An aspartate sits at the centre of this site on a Bacteroidota acylphosphatase, on a helix where it has mostly nonpolar neighbours and a strand running alongside. The binder is a nanobody (VHH) of 119 residues. All structures and binding outcomes here are computed predictions, with no experimental measurements behind them.

Target sequence: MTKHYNITVKGIVQGVWYRKNTQDKARELEIKGFVKNLPNGDVYLEAEGNEQQLKLLLDWCAIGPEHARVEHVSFEEADLKSFRHFEIER

Starting nanobody: EVQLVESGGGLVQAGGSLRLSCAASGFTFSNYDMYWYRQAPGKQRVVVASISSSGGTYYSNSVKGRFTISRDNAKNTVYLQMNSLKPEDTAVYYCARWDYGVGVINGHWGQGTQVTVSS

A model of the two together, with the target as the first chain:
């Protein structure tokens, strides 16, 4: 069953290639959605996949790429938007 | 107190096999998804395989077809059977459990077990 998660990542997460690595991981997991930087320094993503795929993405988000310092990952389930790809926004 | 203890690592020649075990305690094991990660020298920790509480499995592309994850809920143990080992499988292997409570995630990790694959 396909679900939709809104995910917020806090920490030292911008300027460390977080979005690029998130896109690569999401595509590996066959997850659709997007990732973007927020003005407050957070990384925000919306992701659609089955529960196992989404948990794997959440777990990855908590680790992050080599130079990131991830302090907090939160998520909530929301309605499907039926994304076709996983893209970096802005 | 969540505790995860890995064992079964060692030195093996390419093409060989190893079976890793992870003994779990401090939680209701059968209710949780369980994970194997590995960390190669100079690299970040990455997922290798997972097994859900209902038995569904996931494998990274690098190990699919060679590694098999399994669990024995009566023994509170998760296993990783590693066949056709390659030098690039050399890493510290970690057992893990994630908590997703209240919309925030946290990871619990074992101490790791070293696997070294010689050419």

Residues are numbered sequentially along each chain, not by an antibody scheme. The aspartate is the target's Asp59, and the nanobody's CDR3 loop lies across its helix and reaches the strand at Val73 and Phe75. Each design is compared with the working design, the best so far, which begins as the starting nanobody.

## Design 1: Y100W

Tyr100 in CDR3 rests against the target's Lys55, Leu58 and Phe75 and hydrogen-bonds to Asp59. Does Y100W make the nanobody a better binder?

Prediction: No, a far worse one. The variant has no reliable modelled pose. The larger indole may not fit where the tyrosine ring sits, and it has no hydroxyl to offer Asp59.

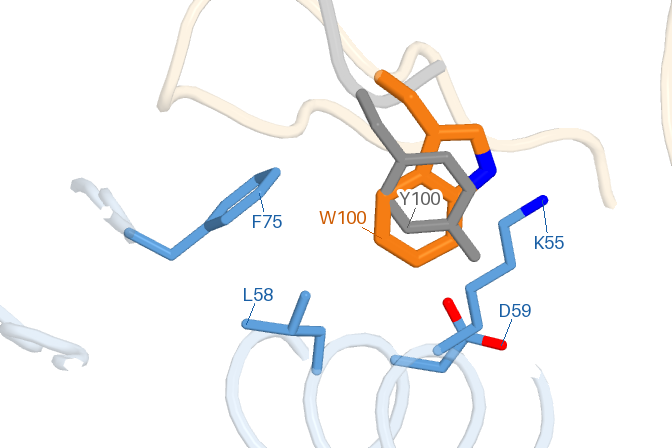
Y100W, with the old side chain gray, the new one orange, and target residues Lys55, Leu58, Asp59 and Phe75 blue. Dashes in these pictures mark polar contacts in a single prediction; the text counts only contacts that most of the models share.

## Design 2: Y58F+Y100F

Tyr58 in CDR2 lies against the target's Leu29 and Leu56, while Tyr100 hydrogen-bonds to the target's Asp59. What is the effect of Y58F+Y100F, which removes both hydroxyls?

Prediction: Negative, and strongly so. No dependable complex emerges. Losing the bond to Asp59 is a plausible cause, but the two substitutions cannot be judged separately.

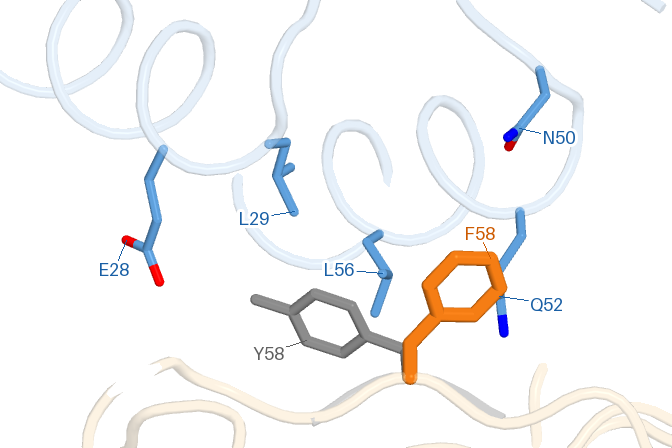
Y58F, overlaid on the earlier pose, near target residues Glu28, Leu29 and Leu56.

## Design 3: G103D+I105L

In CDR3, Gly103 and Ile105 form backbone hydrogen bonds with the target's Phe75 and Val73, respectively, and Ile105 touches both of these and Leu58. If G103D+I105L is introduced, is binding expected to drop?

Prediction: Yes, steeply. The nanobody cannot be placed with confidence. Either a charged side chain in place of glycine or leucine's different branching could upset the pairing with the strand.

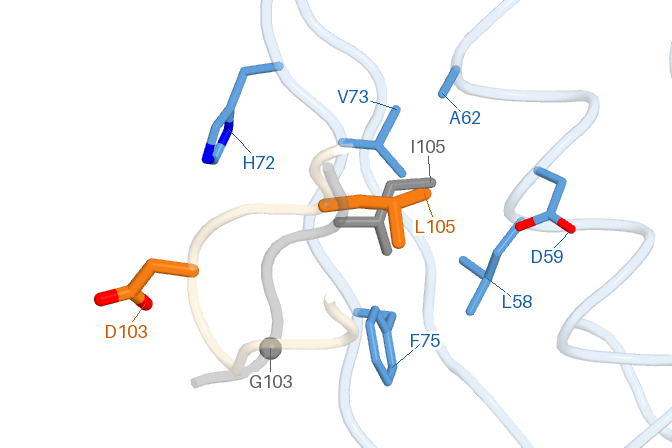
G103D+I105L beside target residues Leu58, Val73 and Phe75.

## Design 4: W98Y

Trp98 in CDR3 covers the target's Asp59, Ala62 and Ile63 and hydrogen-bonds to the aspartate. Does the W98Y variant bind more poorly than the working design?

Prediction: Yes, much more poorly. Its position on the target is uncertain. A single ring is probably too small to span this stretch of helix.

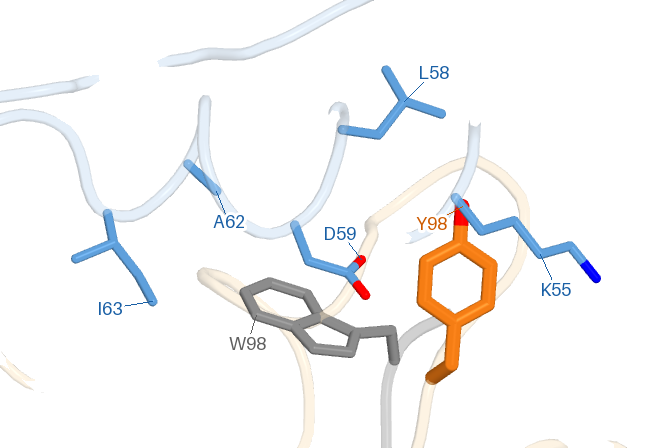
W98Y, overlaid on the earlier pose, with target residues Asp59, Ala62 and Ile63.

## Design 5: Y100K+I105V

Tyr100 and Ile105 both touch the target's Leu58 and Phe75. Does Y100K+I105V make the nanobody a weaker binder?

Prediction: Yes, far weaker. The model finds no convincing pose. Lysine removes an aromatic ring and would bring positive charge near the target's Lys55, though this pair alone cannot show which substitution is responsible.

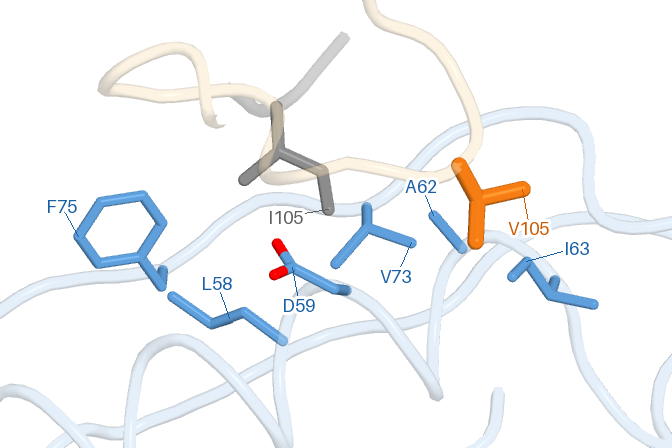
I105V, overlaid on the earlier pose, facing target residues Leu58, Val73 and Phe75.

## Design 6: W98R+Y100E

Trp98 and Tyr100 lie on the target's helix, each hydrogen-bonded to its Asp59. After W98R+Y100E, does the nanobody bind more or less avidly?

Prediction: Much less avidly, it seems. No trustworthy arrangement is found. Both aromatic surfaces are gone and glutamate may repel Asp59, so either substitution could contribute.

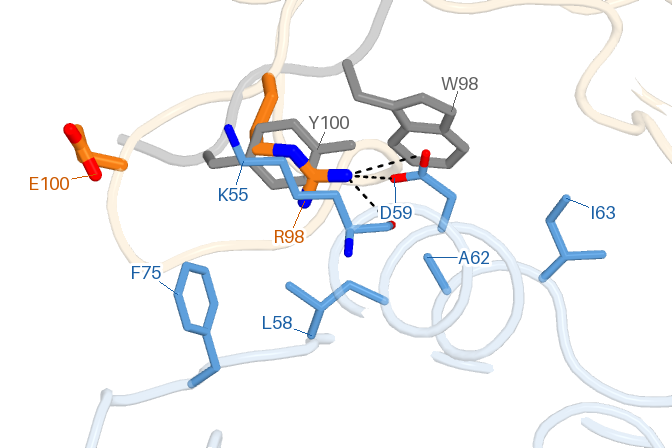
W98R+Y100E among target residues Lys55, Asp59, Ile63 and Phe75.

## Design 7: F29V

Phe29 in CDR1 has no consistent contact with the target. Does F29V make a better binder?

Prediction: No, it is about the same. Val29 makes no steady contact either, which probably explains the indifference. The starting nanobody remains the working design.

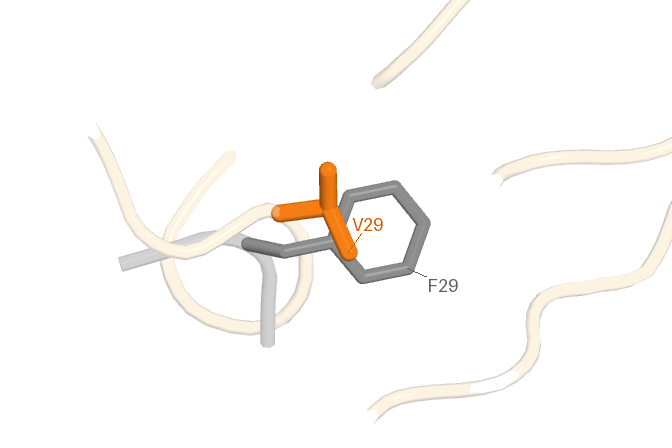
F29V, with no target residue near enough to be drawn.

## Design 8: I105V

Ile105 nestles against the target's Leu58, Val73 and Phe75, its backbone bonded to that of Val73. What is the effect of I105V alone on binding?

Prediction: Positive, by a large margin. Val105 keeps the same partners and the backbone bond, so the contacts do not explain the gain. Valine retains the beta branching that suits a strand and, one carbon smaller, may fit more comfortably. This also points to Y100K as the likely problem in design 5. I105V joins the working design.

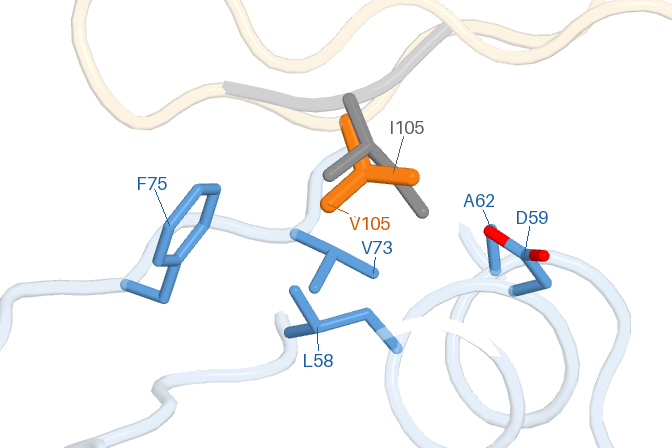
I105V against target residues Leu58, Val73 and Phe75.

## Design 9: W98F

Trp98 spans the target's Asp59, Ala62 and Ile63, with a hydrogen bond to the first. Assume W98F is introduced. Is binding expected to drop?

Prediction: Yes, it drops. Phe98 still touches Asp59 but loses the hydrogen bond and the contacts with Ala62 and Ile63. An aromatic ring alone is apparently not enough.

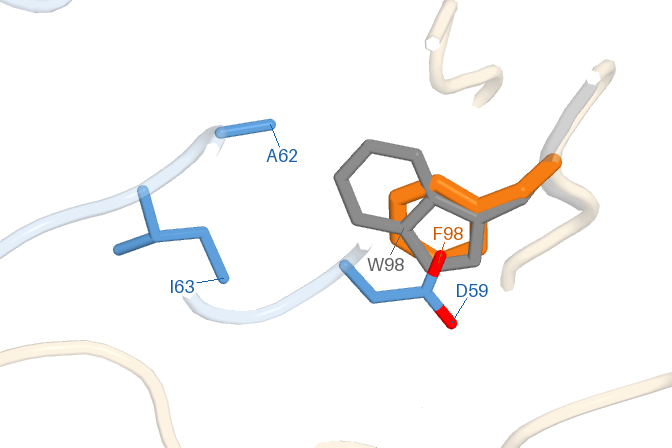
W98F with target residues Asp59, Ala62 and Ile63.

## Design 10: G103P

Gly103 pairs through its backbone with the target's Phe75. Would the G103P variant bind more poorly than the working design?

Prediction: Yes, far more poorly. No pose is well supported. Proline restricts the backbone and lacks an amide hydrogen, so it may prevent the shape CDR3 needs to meet the strand.

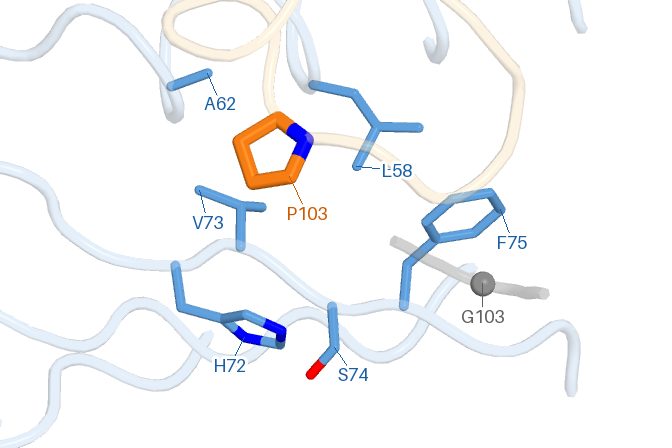
G103P, overlaid on the earlier pose, beside target residues Val73, Ser74 and Phe75.

## Design 11: G56N+V102G

Gly56 in CDR2 only grazes the target's Gln52, and Val102 in CDR3 makes no lasting contact. Does G56N+V102G make a weaker binder?

Prediction: No, a stronger one. Neither new residue holds a steady contact, although framework Gln44 now touches the target's Ile63. The contacts offer little explanation. A change in loop shape is possible, and neither substitution can be credited alone. Both are carried forward with I105V.

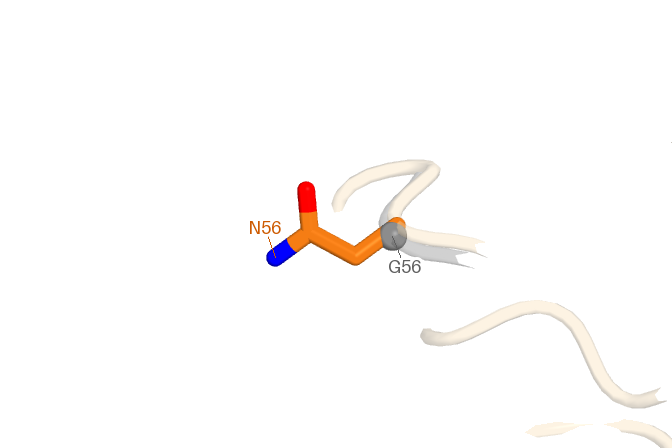
G56N, with no target residue within drawing range.

## Design 12: T57G+G103S

Thr57 in CDR2 brushes the target's Gln52, and Gly103 bonds to the backbone of the target's Phe75. After T57G+G103S, does the nanobody bind more or less avidly?

Prediction: Far less avidly, it seems. Gly57 has no regular partner, Ser103 keeps the backbone bond and leans on Phe75, and the nanobody's Tyr35 gains a hydrogen bond to Asp59. These added contacts do not account for the loss, which may come from altered backbone preferences in either loop.

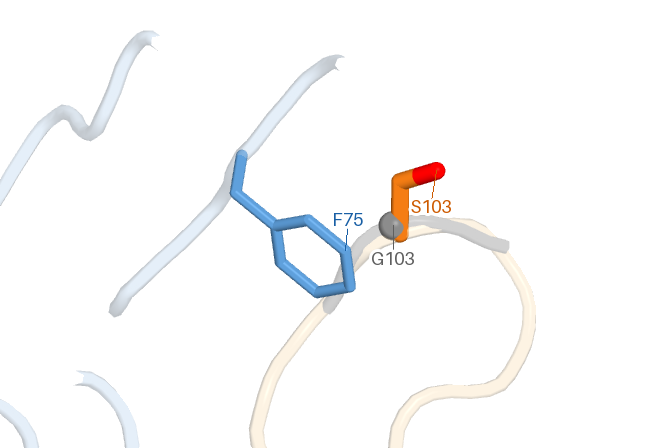
G103S next to the target's Phe75.

## Design 13: S52T

Ser52 in CDR2 has no stable contact with the target. Does S52T make the nanobody a better binder?

Prediction: Yes, it does. Thr52 meets the target's Gln52. The nanobody's Tyr35 also picks up contact with Leu56 and a hydrogen bond to Asp59, and its Tyr58 hydrogen-bonds to Glu28. The added methyl group may fill a small gap and help settle these tyrosines. S52T enters the working design.

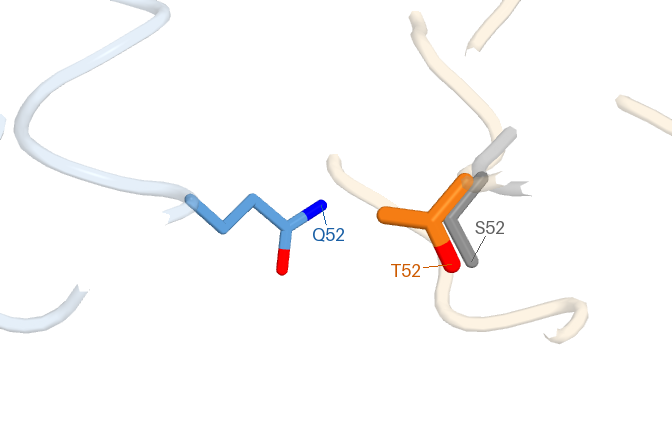
S52T beside the target's Gln52.

## Design 14: W98N

Trp98 gives the target both a hydrogen bond to Asp59 and nonpolar contact with Ala62 and Ile63. What is the effect of W98N?

Prediction: Negative, and heavily so. Asn98 still touches and hydrogen-bonds to Asp59 but reaches neither Ala62 nor Ile63, and the nanobody's Tyr35 shifts its packing from Leu56 to Asp59. The hydrogen bond seems insufficient without the indole's broad face.

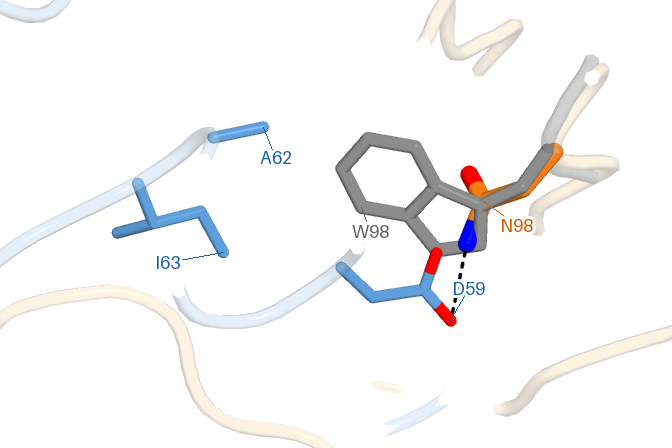
W98N facing target residues Asp59, Ala62 and Ile63.

## Design 15: G103L

Gly103 meets the target's Phe75 only through a backbone hydrogen bond. Suppose G103L is introduced. Is binding expected to fall?

Prediction: Yes, sharply. Leu103 keeps the bond and adds packing against Phe75, so lost contacts are not the cause. The loop probably needs a backbone conformation that glycine adopts most easily, which would also fit the aspartate, proline and serine variants.

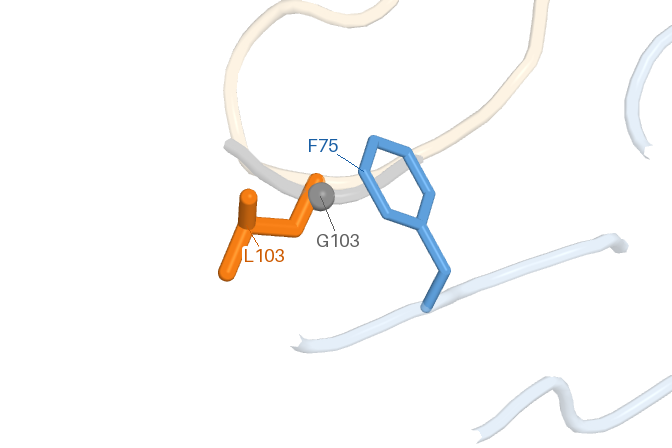
G103L alongside the target's Phe75.

## Design 16: W98Y

The working design has changed since design 4, but Trp98 still covers the target's Asp59, Ala62 and Ile63. In this setting, does the W98Y variant bind more poorly?

Prediction: Yes, more poorly, though the gap is smaller than before. This time a pose is found, with Tyr98 touching only Asp59 and forming no hydrogen bond to it. The improved interface elsewhere may hold the nanobody in place despite the smaller ring.

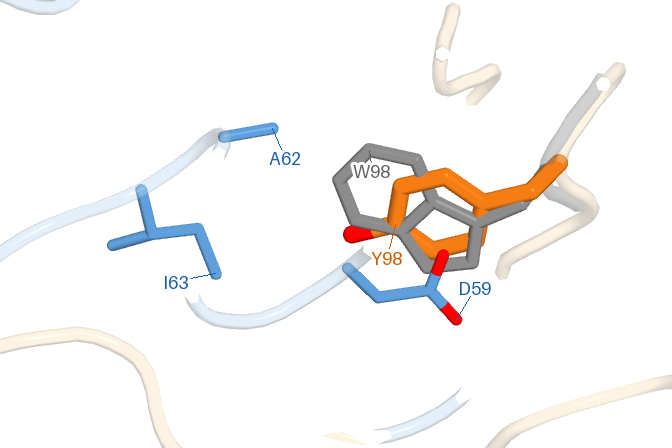
W98Y near target residues Asp59, Ala62 and Ile63.

## Design 17: W98R

Trp98 is an uncharged partner for the target's Asp59 that also lies over Ala62 and Ile63. Does W98R, with its positive charge, make a weaker binder?

Prediction: Yes, much weaker. Arg98 forms a salt bridge with Asp59 but leaves Ala62 and Ile63, and framework Trp109 loses its contact with Ile63 too. Pairing the charges apparently cannot repay the lost nonpolar packing.

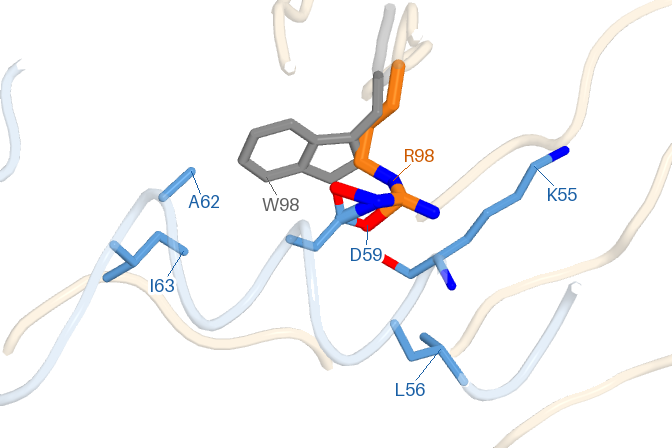
W98R with target residues Lys55, Leu56, Asp59, Ala62 and Ile63.

## Design 18: Y100P

Tyr100 sits among the target's Lys55, Leu58 and Phe75 and bonds to Asp59. After Y100P, is binding more or less avid?

Prediction: Far less avid, it appears. The complex cannot be modelled reliably. Proline offers neither the aromatic ring nor the hydroxyl, and it may also distort CDR3.

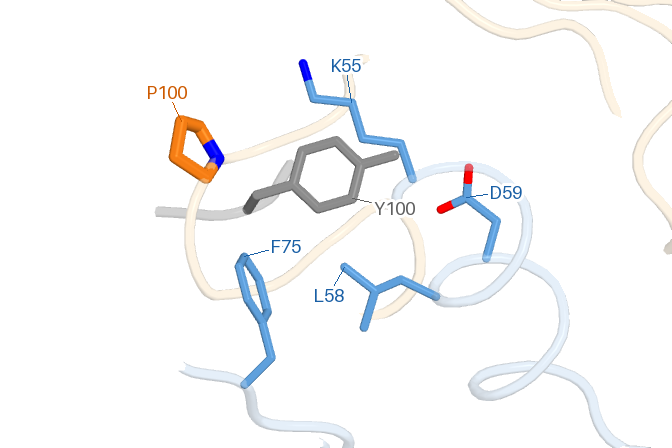
Y100P among target residues Lys55, Leu58, Asp59 and Phe75.

## Design 19: W98K

Trp98 lays a rigid ring system over the target's Asp59, Ala62 and Ile63. Does W98K make a better binder?

Prediction: No, a far worse one. Lys98 touches only Asp59, without a salt bridge, and the nanobody's Trp109 again loses Ile63. As with the other replacements here, leaving Ala62 and Ile63 less covered is the likely cost.

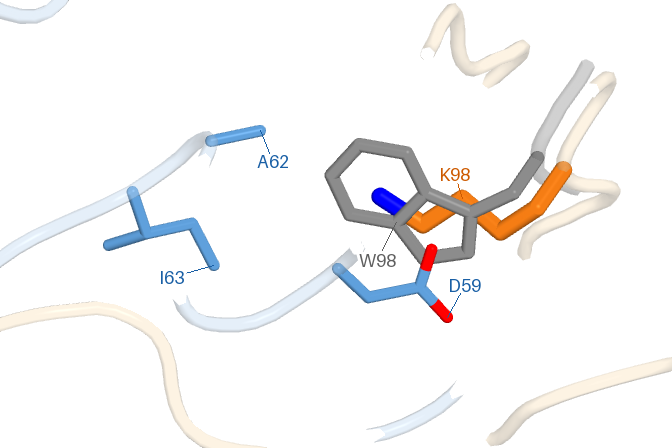
W98K beside target residues Asp59, Ala62 and Ile63.

## What the predictions favor

The best overall is design 13, which carries S52T+G56N+V102G+I105V. It is predicted to bind far better than the starting nanobody, and its interface is modelled with confidence.

Final sequence: EVQLVESGGGLVQAGGSLRLSCAASGFTFSNYDMYWYRQAPGKQRVVVASITSSGNTYYSNSVKGRFTISRDNAKNTVYLQMNSLKPEDTAVYYCARWDYGGGVVNGHWGQGTQVTVSS

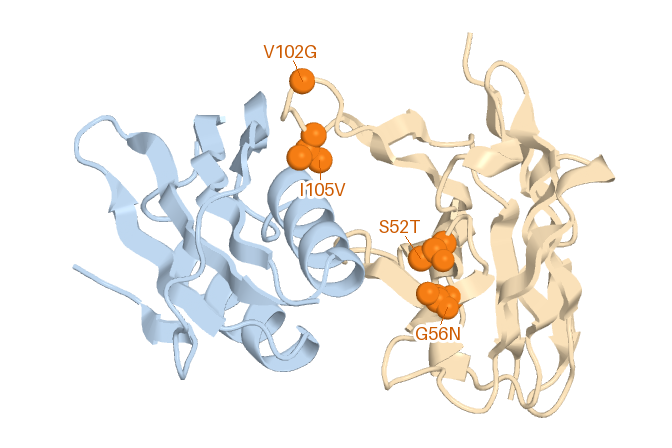
The whole final complex, with the target pale blue, the nanobody pale orange, and side chains that differ from the start as orange spheres.

On the target's helix, the predictions favor aromatic residues that hydrogen-bond to Asp59 while covering the nonpolar surface around it. The nanobody's Trp98 does this over Ala62 and Ile63, and its Tyr100 over Lys55, Leu58 and Phe75. At position 98, smaller aromatics lose ground, and asparagine, arginine and lysine lose heavily. Every design that replaces Tyr100 fares far worse, although only tryptophan and proline are tested alone.

Along the target's strand, the predictions favor backbone pairing, with glycine at binder position 103 and a compact, beta-branched valine at 105. At the rim, they prefer threonine at binder position 52, against the target's Gln52, while G56N+V102G is supported only as a pair. The modelled interface also includes a salt bridge from the nanobody's Asp33 to Lys55, its Tyr35 and Tyr58 around Leu56, and its framework Tyr37 and Trp109 on Ile63, none of them varied alone.

The changes to avoid, by these predictions, are adding a side chain at position 103 and trading the central aromatics for charged or small polar residues, even when the trade keeps a hydrogen bond or creates a salt bridge.